The starting design is a 64-residue minibinder that lays two helices against a RiboL-PSP-HEPN domain-containing protein from Bacillales.

Target sequence: MFQHVQRESAARLVQVRDYLNHIKSNGTEHTLTIEPSYVLAQRGLFFVYLYGVVEYTVKNTVSTCINEINNQSYKYIELKPLLFSLILDGDFNALFQIGPDRKWEKRWKILSSISSEEIVNISNNLMPTDGKNIRYAQLQSIWKSFCIEKPILPRIDSGGILNEIVEKRNKIAHGEETPEEVGRRFSFDDLERRFEVISELCSYIIAVFEDYLVEKKYIREQ

Starting binder sequence: MSEREEKAYEAFLEAYKEVREAGEKYSEVDDDDEDSEELDEELNEAFDKLFNAHLELLKAQKAS

Helix 2 of the binder makes most of the contacts. Its early part, around D40 and N44, faces the target's charged E55 and R169. Its later part, from L50 to L58, lies across a patch that includes the target's Y19 and Y49. Helix 1 reaches target residues I172, A173 and H174. All structures and binding effects here are computed, and none has been tested by experiment. Each substitution is made in the binder, on the running best.

Design 1 is F51S. The phenylalanine on helix 2 rests against the target's Q15, V16, Y19 and Y49. The short version for F51S: likely much worse binding. The model no longer places the binder with confidence, so the serine's contacts cannot be read. A small polar side chain presumably leaves bare the largely nonpolar surface that the ring covered.

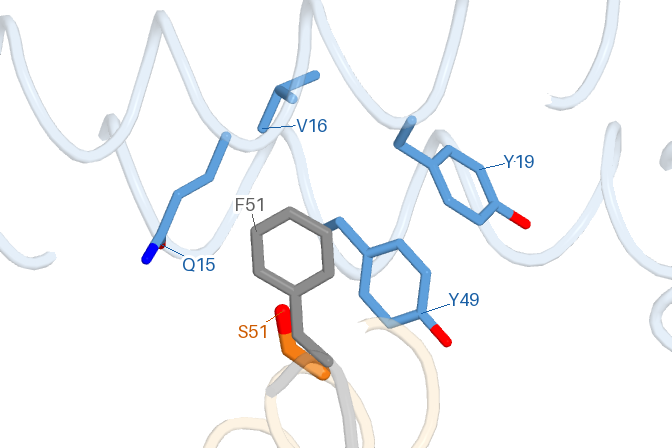
F51S with target residues Q15, V16, Y19 and Y49, showing the old side chain in gray, the new one in orange and the target's residues in blue. These views use one predicted model apiece and draw its polar contacts as dashes; only those that persist from model to model count as bonds in the text.

Design 2 is L50K, replacing a helix 2 leucine that lies against the target's Y49. The substitution reduces predicted affinity for the target. The lysine touches target L45 instead. The binder's K59 gains contact with target H22, but helix 1 loses the hydrogen bond from R20 to the target's I172 backbone and the contact of S27 with target H174. A charged tip probably suits this nonpolar spot less well than leucine.

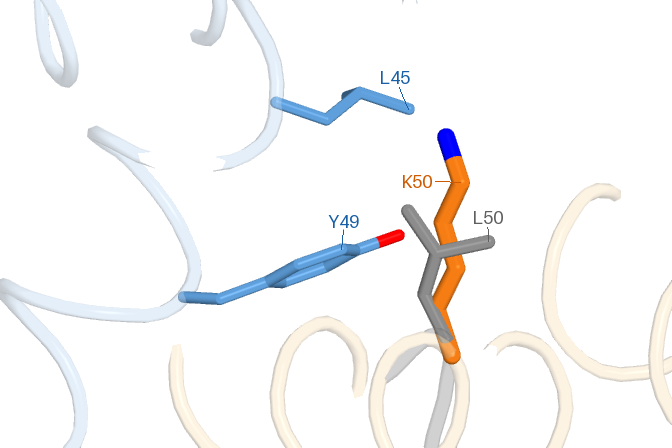
L50K beside target residues L45 and Y49.

Design 3 is E37K, a charge reversal early in helix 2, where the glutamate touches the target's loop residue G131. Predicted binding strength for the E37K variant seems level with the running best. The lysine only grazes G131, which suggests that neither this contact nor the sign of the charge matters much. E37 stays.

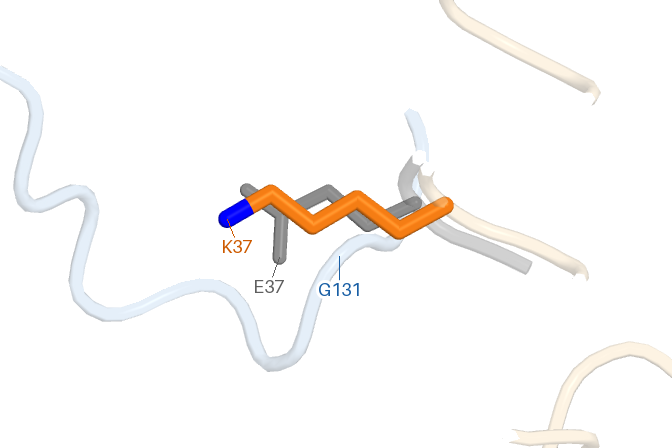
E37K near target residue G131.

Design 4 is H54A. This helix 2 histidine sits against the target's Y19 and Y49 and hydrogen-bonds to Y49. The short version: likely much worse binding. No reliable bound arrangement emerges. Alanine gives up both the ring and the hydrogen bond, and this design alone cannot say which matters more.

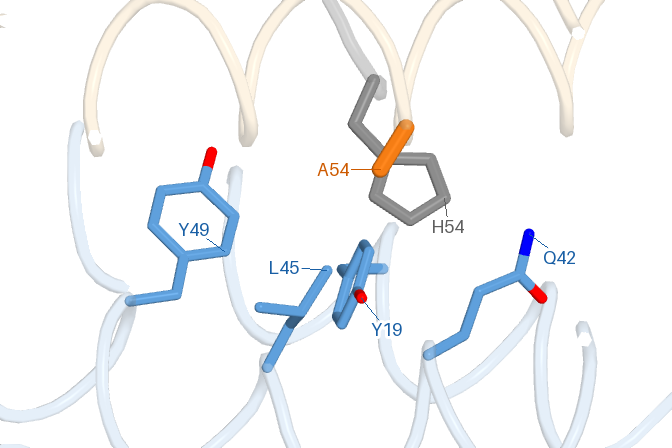
H54A with target residues Y19, Q42, L45 and Y49.

Design 5 is F47Q, in the middle of helix 2, where the phenylalanine contacts the target's V48, R169 and A173. The substitution enhances predicted affinity for the target. Glutamine keeps the contact with V48 and adds a hydrogen bond to R169, and an amide plausibly partners that arginine better than a ring does.

Contacts shift elsewhere too. Binder residues F12, V19 and R20 now meet target L45, A173 and G175, respectively. R20 loses its bond to the target's I172 backbone, Y26 leaves target H174, and E37 leaves target G131. Some of the gain may therefore come from a reseating of helix 1. F47Q is carried forward as the running best.

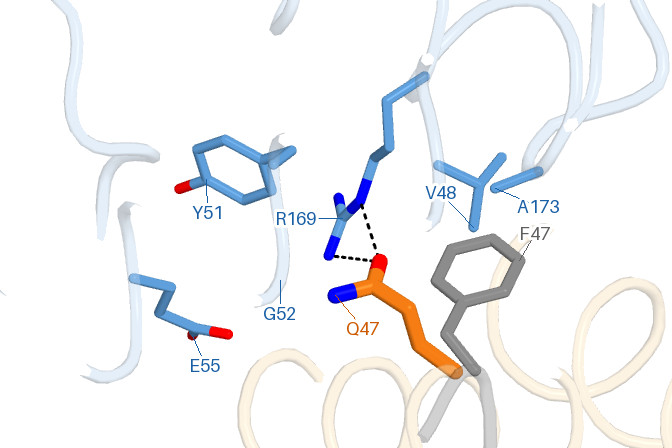
F47Q among target residues V48, E55, R169 and A173.

Design 6 is N52T, at a helix 2 asparagine that only brushes the target's Q15. Modeled binding strength seems about the same as for the running best. The threonine has no consistent partner on the target, so this position appears to contribute little. N52 is kept.

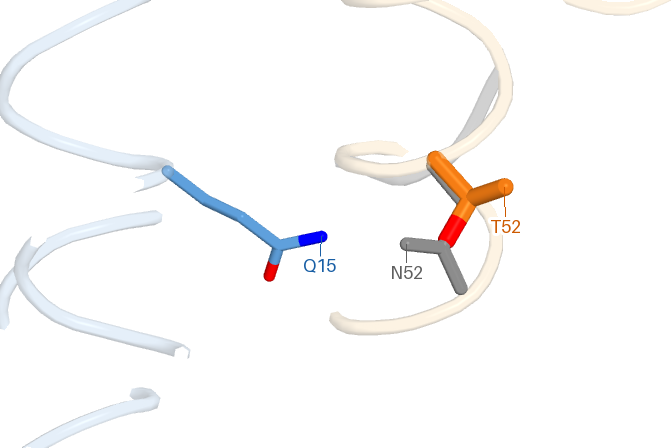
N52T near target residue Q15.

Design 7 is L50F, returning to the leucine that rests on the target's Y49. The short version for L50F: likely much worse binding. The ring reaches both L45 and Y49 of the target, yet on helix 1, V19 loses target A173, and R20 loses both its bond to the A173 backbone and its contact with target G175. As with lysine, a side chain that extends to L45 comes with lost helix 1 contacts. Perhaps anything longer or bulkier than leucine props that helix away.

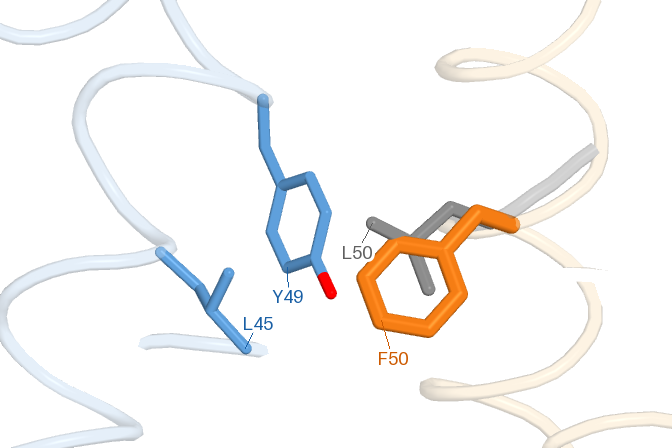
L50F beside target residues L45 and Y49.

Design 8 is G23T, at a helix 1 glycine in faint contact with the target's A173 and H174. The substitution sharply reduces predicted affinity. Threonine presses against A173. The binder's Y26 and E37 regain target H174 and G131, and D40 forms a salt bridge with target R169. However, binder F12, Y16 and V19 come away from target L45, P179 and A173. Glycine probably lets the helix approach closely, whereas a branched side chain acts as a wedge.

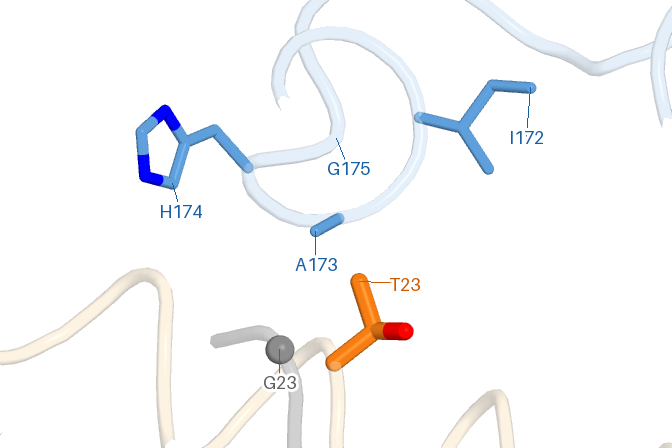
G23T with target residues I172, A173, H174 and G175.

Design 9 is S27D. The serine, farther along helix 1, touches the target's H174. Binding strength for the S27D variant is predicted to be level with the running best. Aspartate keeps that contact while bringing its negative charge close to target E176. Any repulsion seems small or offset, and S27 stays.

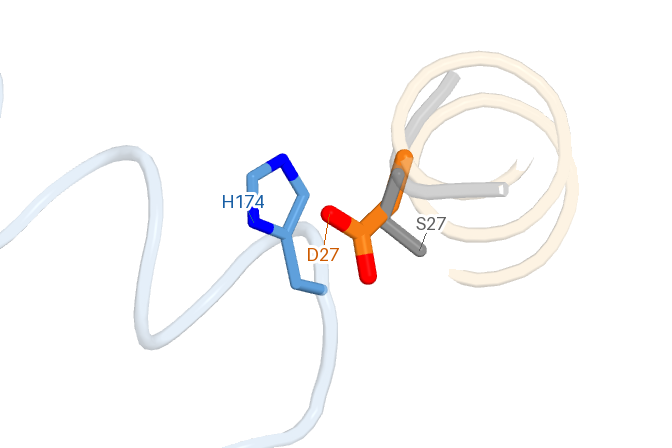
S27D beside target residue H174.

Design 10 is L58Q, late in helix 2, where leucine lies against the target's Y19 and H22. The short version: likely worse binding. Glutamine reaches the same residues, so the contacts alone do not explain the drop. A polar amide may be a poorer cover for these rings than a hydrocarbon side chain.

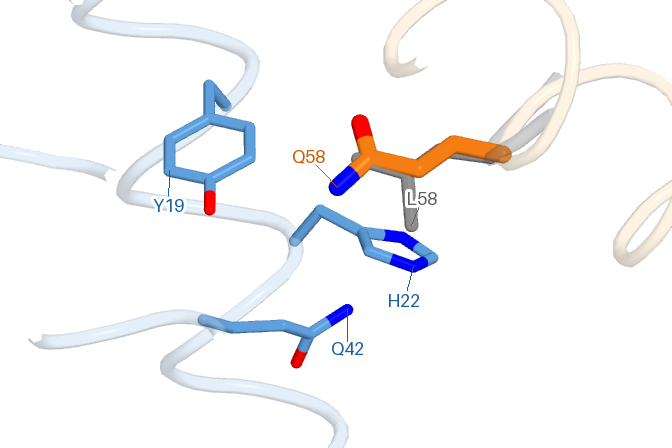
L58Q with target residues Y19, H22 and Q42.

Design 11 is D40Y. In the running best, this helix 2 aspartate forms a salt bridge with the target's K59 and a hydrogen bond with its N133, but it also sits near the like charge of target E55. The substitution raises predicted affinity for the target. Tyrosine hydrogen-bonds to target Y51 and lies against E55 and the loop residues G131, K132 and N133. The binder's E41 takes over the salt bridge to target K59, and Q47 settles against target R169.

The gain plausibly comes from removing a repulsion and filling the space beside the loop, while a neighbor preserves the charge pairing. F47Q/D40Y becomes the running best.

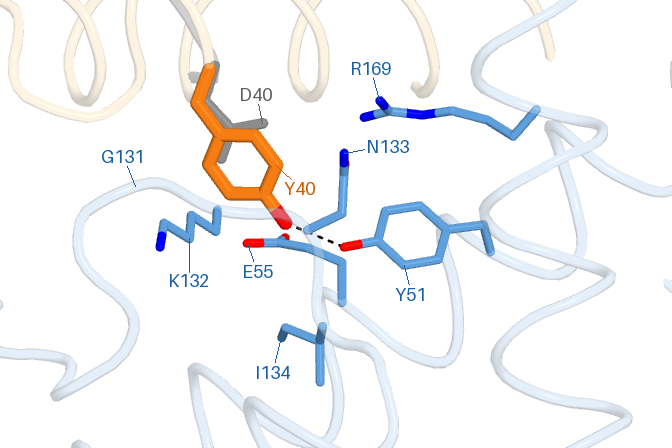
D40Y among target residues Y51, E55, G131, K132 and N133.

Design 12 is Y26D. This helix 1 tyrosine now hydrogen-bonds to the backbone of the target's G131. Predicted binding strength seems level with the running best. The aspartate merely skims target H174. Meanwhile, the binder's loop residue D31 shifts from target K132 to G131, and Y40 trades its G131 contact for a hydrogen bond to the K132 backbone. These rearrangements may make up for the lost bond. Y26 is kept.

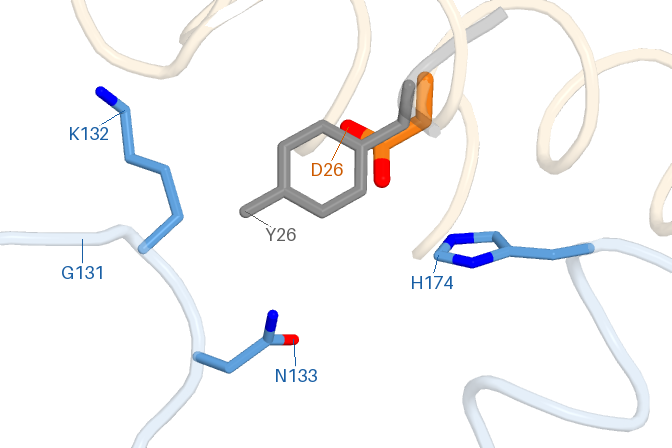
Y26D with target residues G131, K132, N133 and H174.

Design 13 is F51R, again at the ring that covers the target's Q15, V16, Y19 and Y49. The short version for F51R: likely worse binding. Arginine hydrogen-bonds to Q15 and still touches Q15 and Y49, but it gives up V16 and Y19 and puts a positive charge near target R12. Its long stem may replace part of the ring's surface, which would explain a milder loss than with serine.

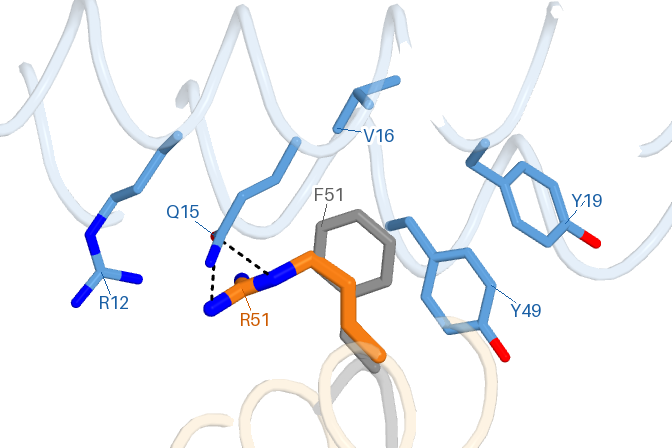
F51R with target residues R12, Q15, V16, Y19 and Y49.

Design 14 is L58G, removing the side chain that meets the target's Y19 and H22. The substitution lowers predicted affinity. Glycine makes no lasting contact, and the binder's L55 also loses target Y19. Together with the glutamine result, this suggests that the position needs nonpolar bulk. Glycine may also loosen the helix.

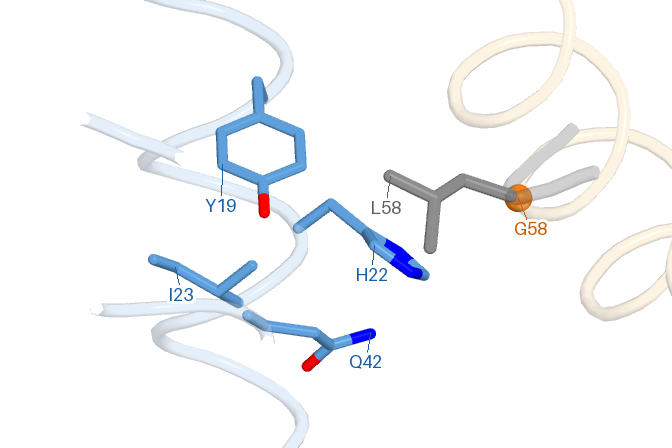
L58G with target residues Y19, H22, I23 and Q42.

Design 15 is K59Y, near the end of helix 2, where the binder's lysine has no regular contact with the target. Computed binding strength for the K59Y variant seems unchanged from the running best. Tyrosine reaches target H22, but an added contact at the rim of the interface apparently counts for little. The lysine stays.

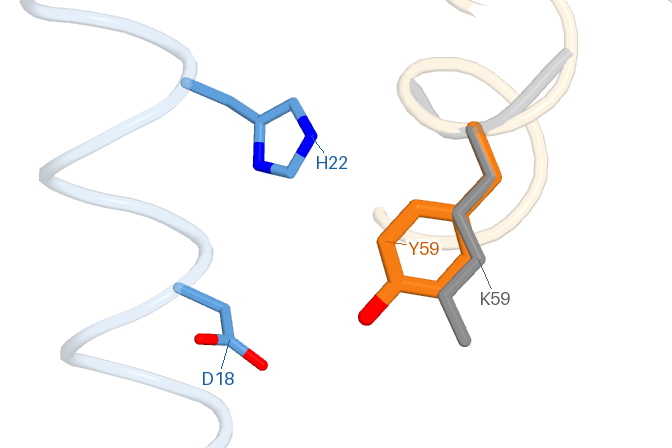
K59Y near target residues D18 and H22.

Design 16 is H54N, at the histidine that contacts the target's Y19 and Y49 and hydrogen-bonds to Y49. The short version: likely much worse binding. Asparagine hydrogen-bonds to both tyrosines and still rests on Y49, but it no longer lies against Y19. The salt bridge from binder E41 to target K59 also disappears. Since alanine and asparagine both fare poorly, the size and flat shape of the ring probably provide something that hydrogen bonds cannot replace.

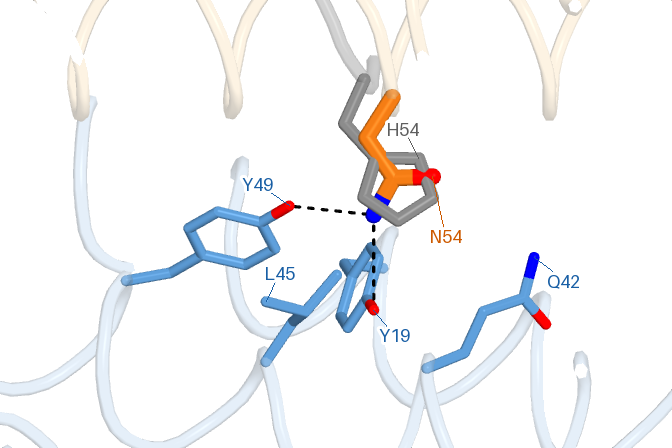
H54N with target residues Y19, Q42, L45 and Y49.

Design 17 is L58M, at the leucine against the target's Y19 and H22. The substitution is predicted to be roughly neutral with respect to affinity. Methionine keeps both contacts, although binder L55 loses target Y19. That it holds up where glutamine and glycine do not fits a preference for a sizable hydrophobic side chain. L58 is kept.

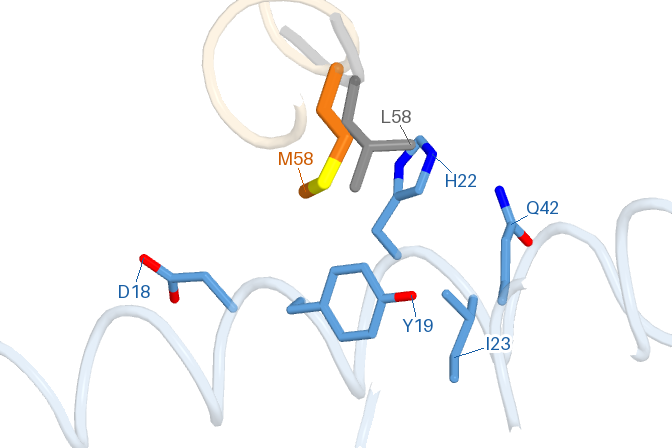
L58M with target residues D18, Y19, H22, I23 and Q42.

The best design overall is F47Q/D40Y. It is predicted to bind far better than the starting design, and its interface is modeled with confidence.

Final binder sequence: MSEREEKAYEAFLEAYKEVREAGEKYSEVDDDDEDSEELYEELNEAQDKLFNAHLELLKAQKAS

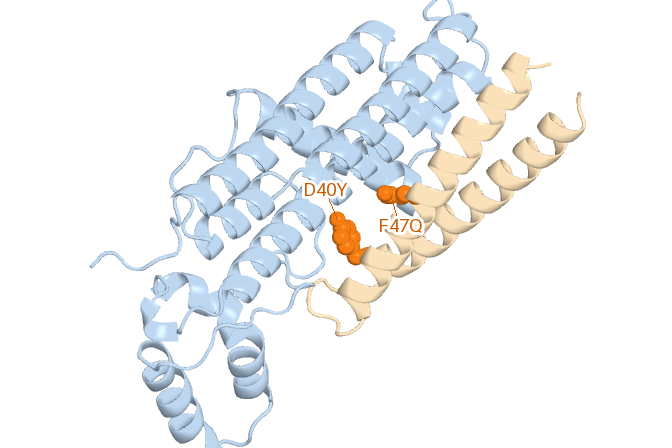
The whole final complex, with the target in pale blue, the binder in pale orange and the side chains that differ from the start as orange spheres.

For this target, the predictions favor rings at binder positions 51 and 54, phenylalanine and histidine, against the target's Y19 and Y49. Beside them, they favor leucine at binder position 50 and leucine or methionine at 58. Where helix 2 crosses the target's charged region, they favor neutral side chains that can hydrogen-bond: glutamine at binder position 47 for target R169, and tyrosine at 40 for target Y51 and the G131 to N133 loop. Glycine at binder position 23 appears to keep helix 1 close to target A173.

The predictions argue against shrinking binder position 51 or 54, putting a positive charge at 50 or 51, adding bulk at 23 or 50, and using glutamine or glycine at 58. An acid at 40, next to target E55, is less favored than tyrosine. Binder positions 26, 27, 37, 52 and 59 each tolerate the substitution tried, so they look like the places with the most freedom.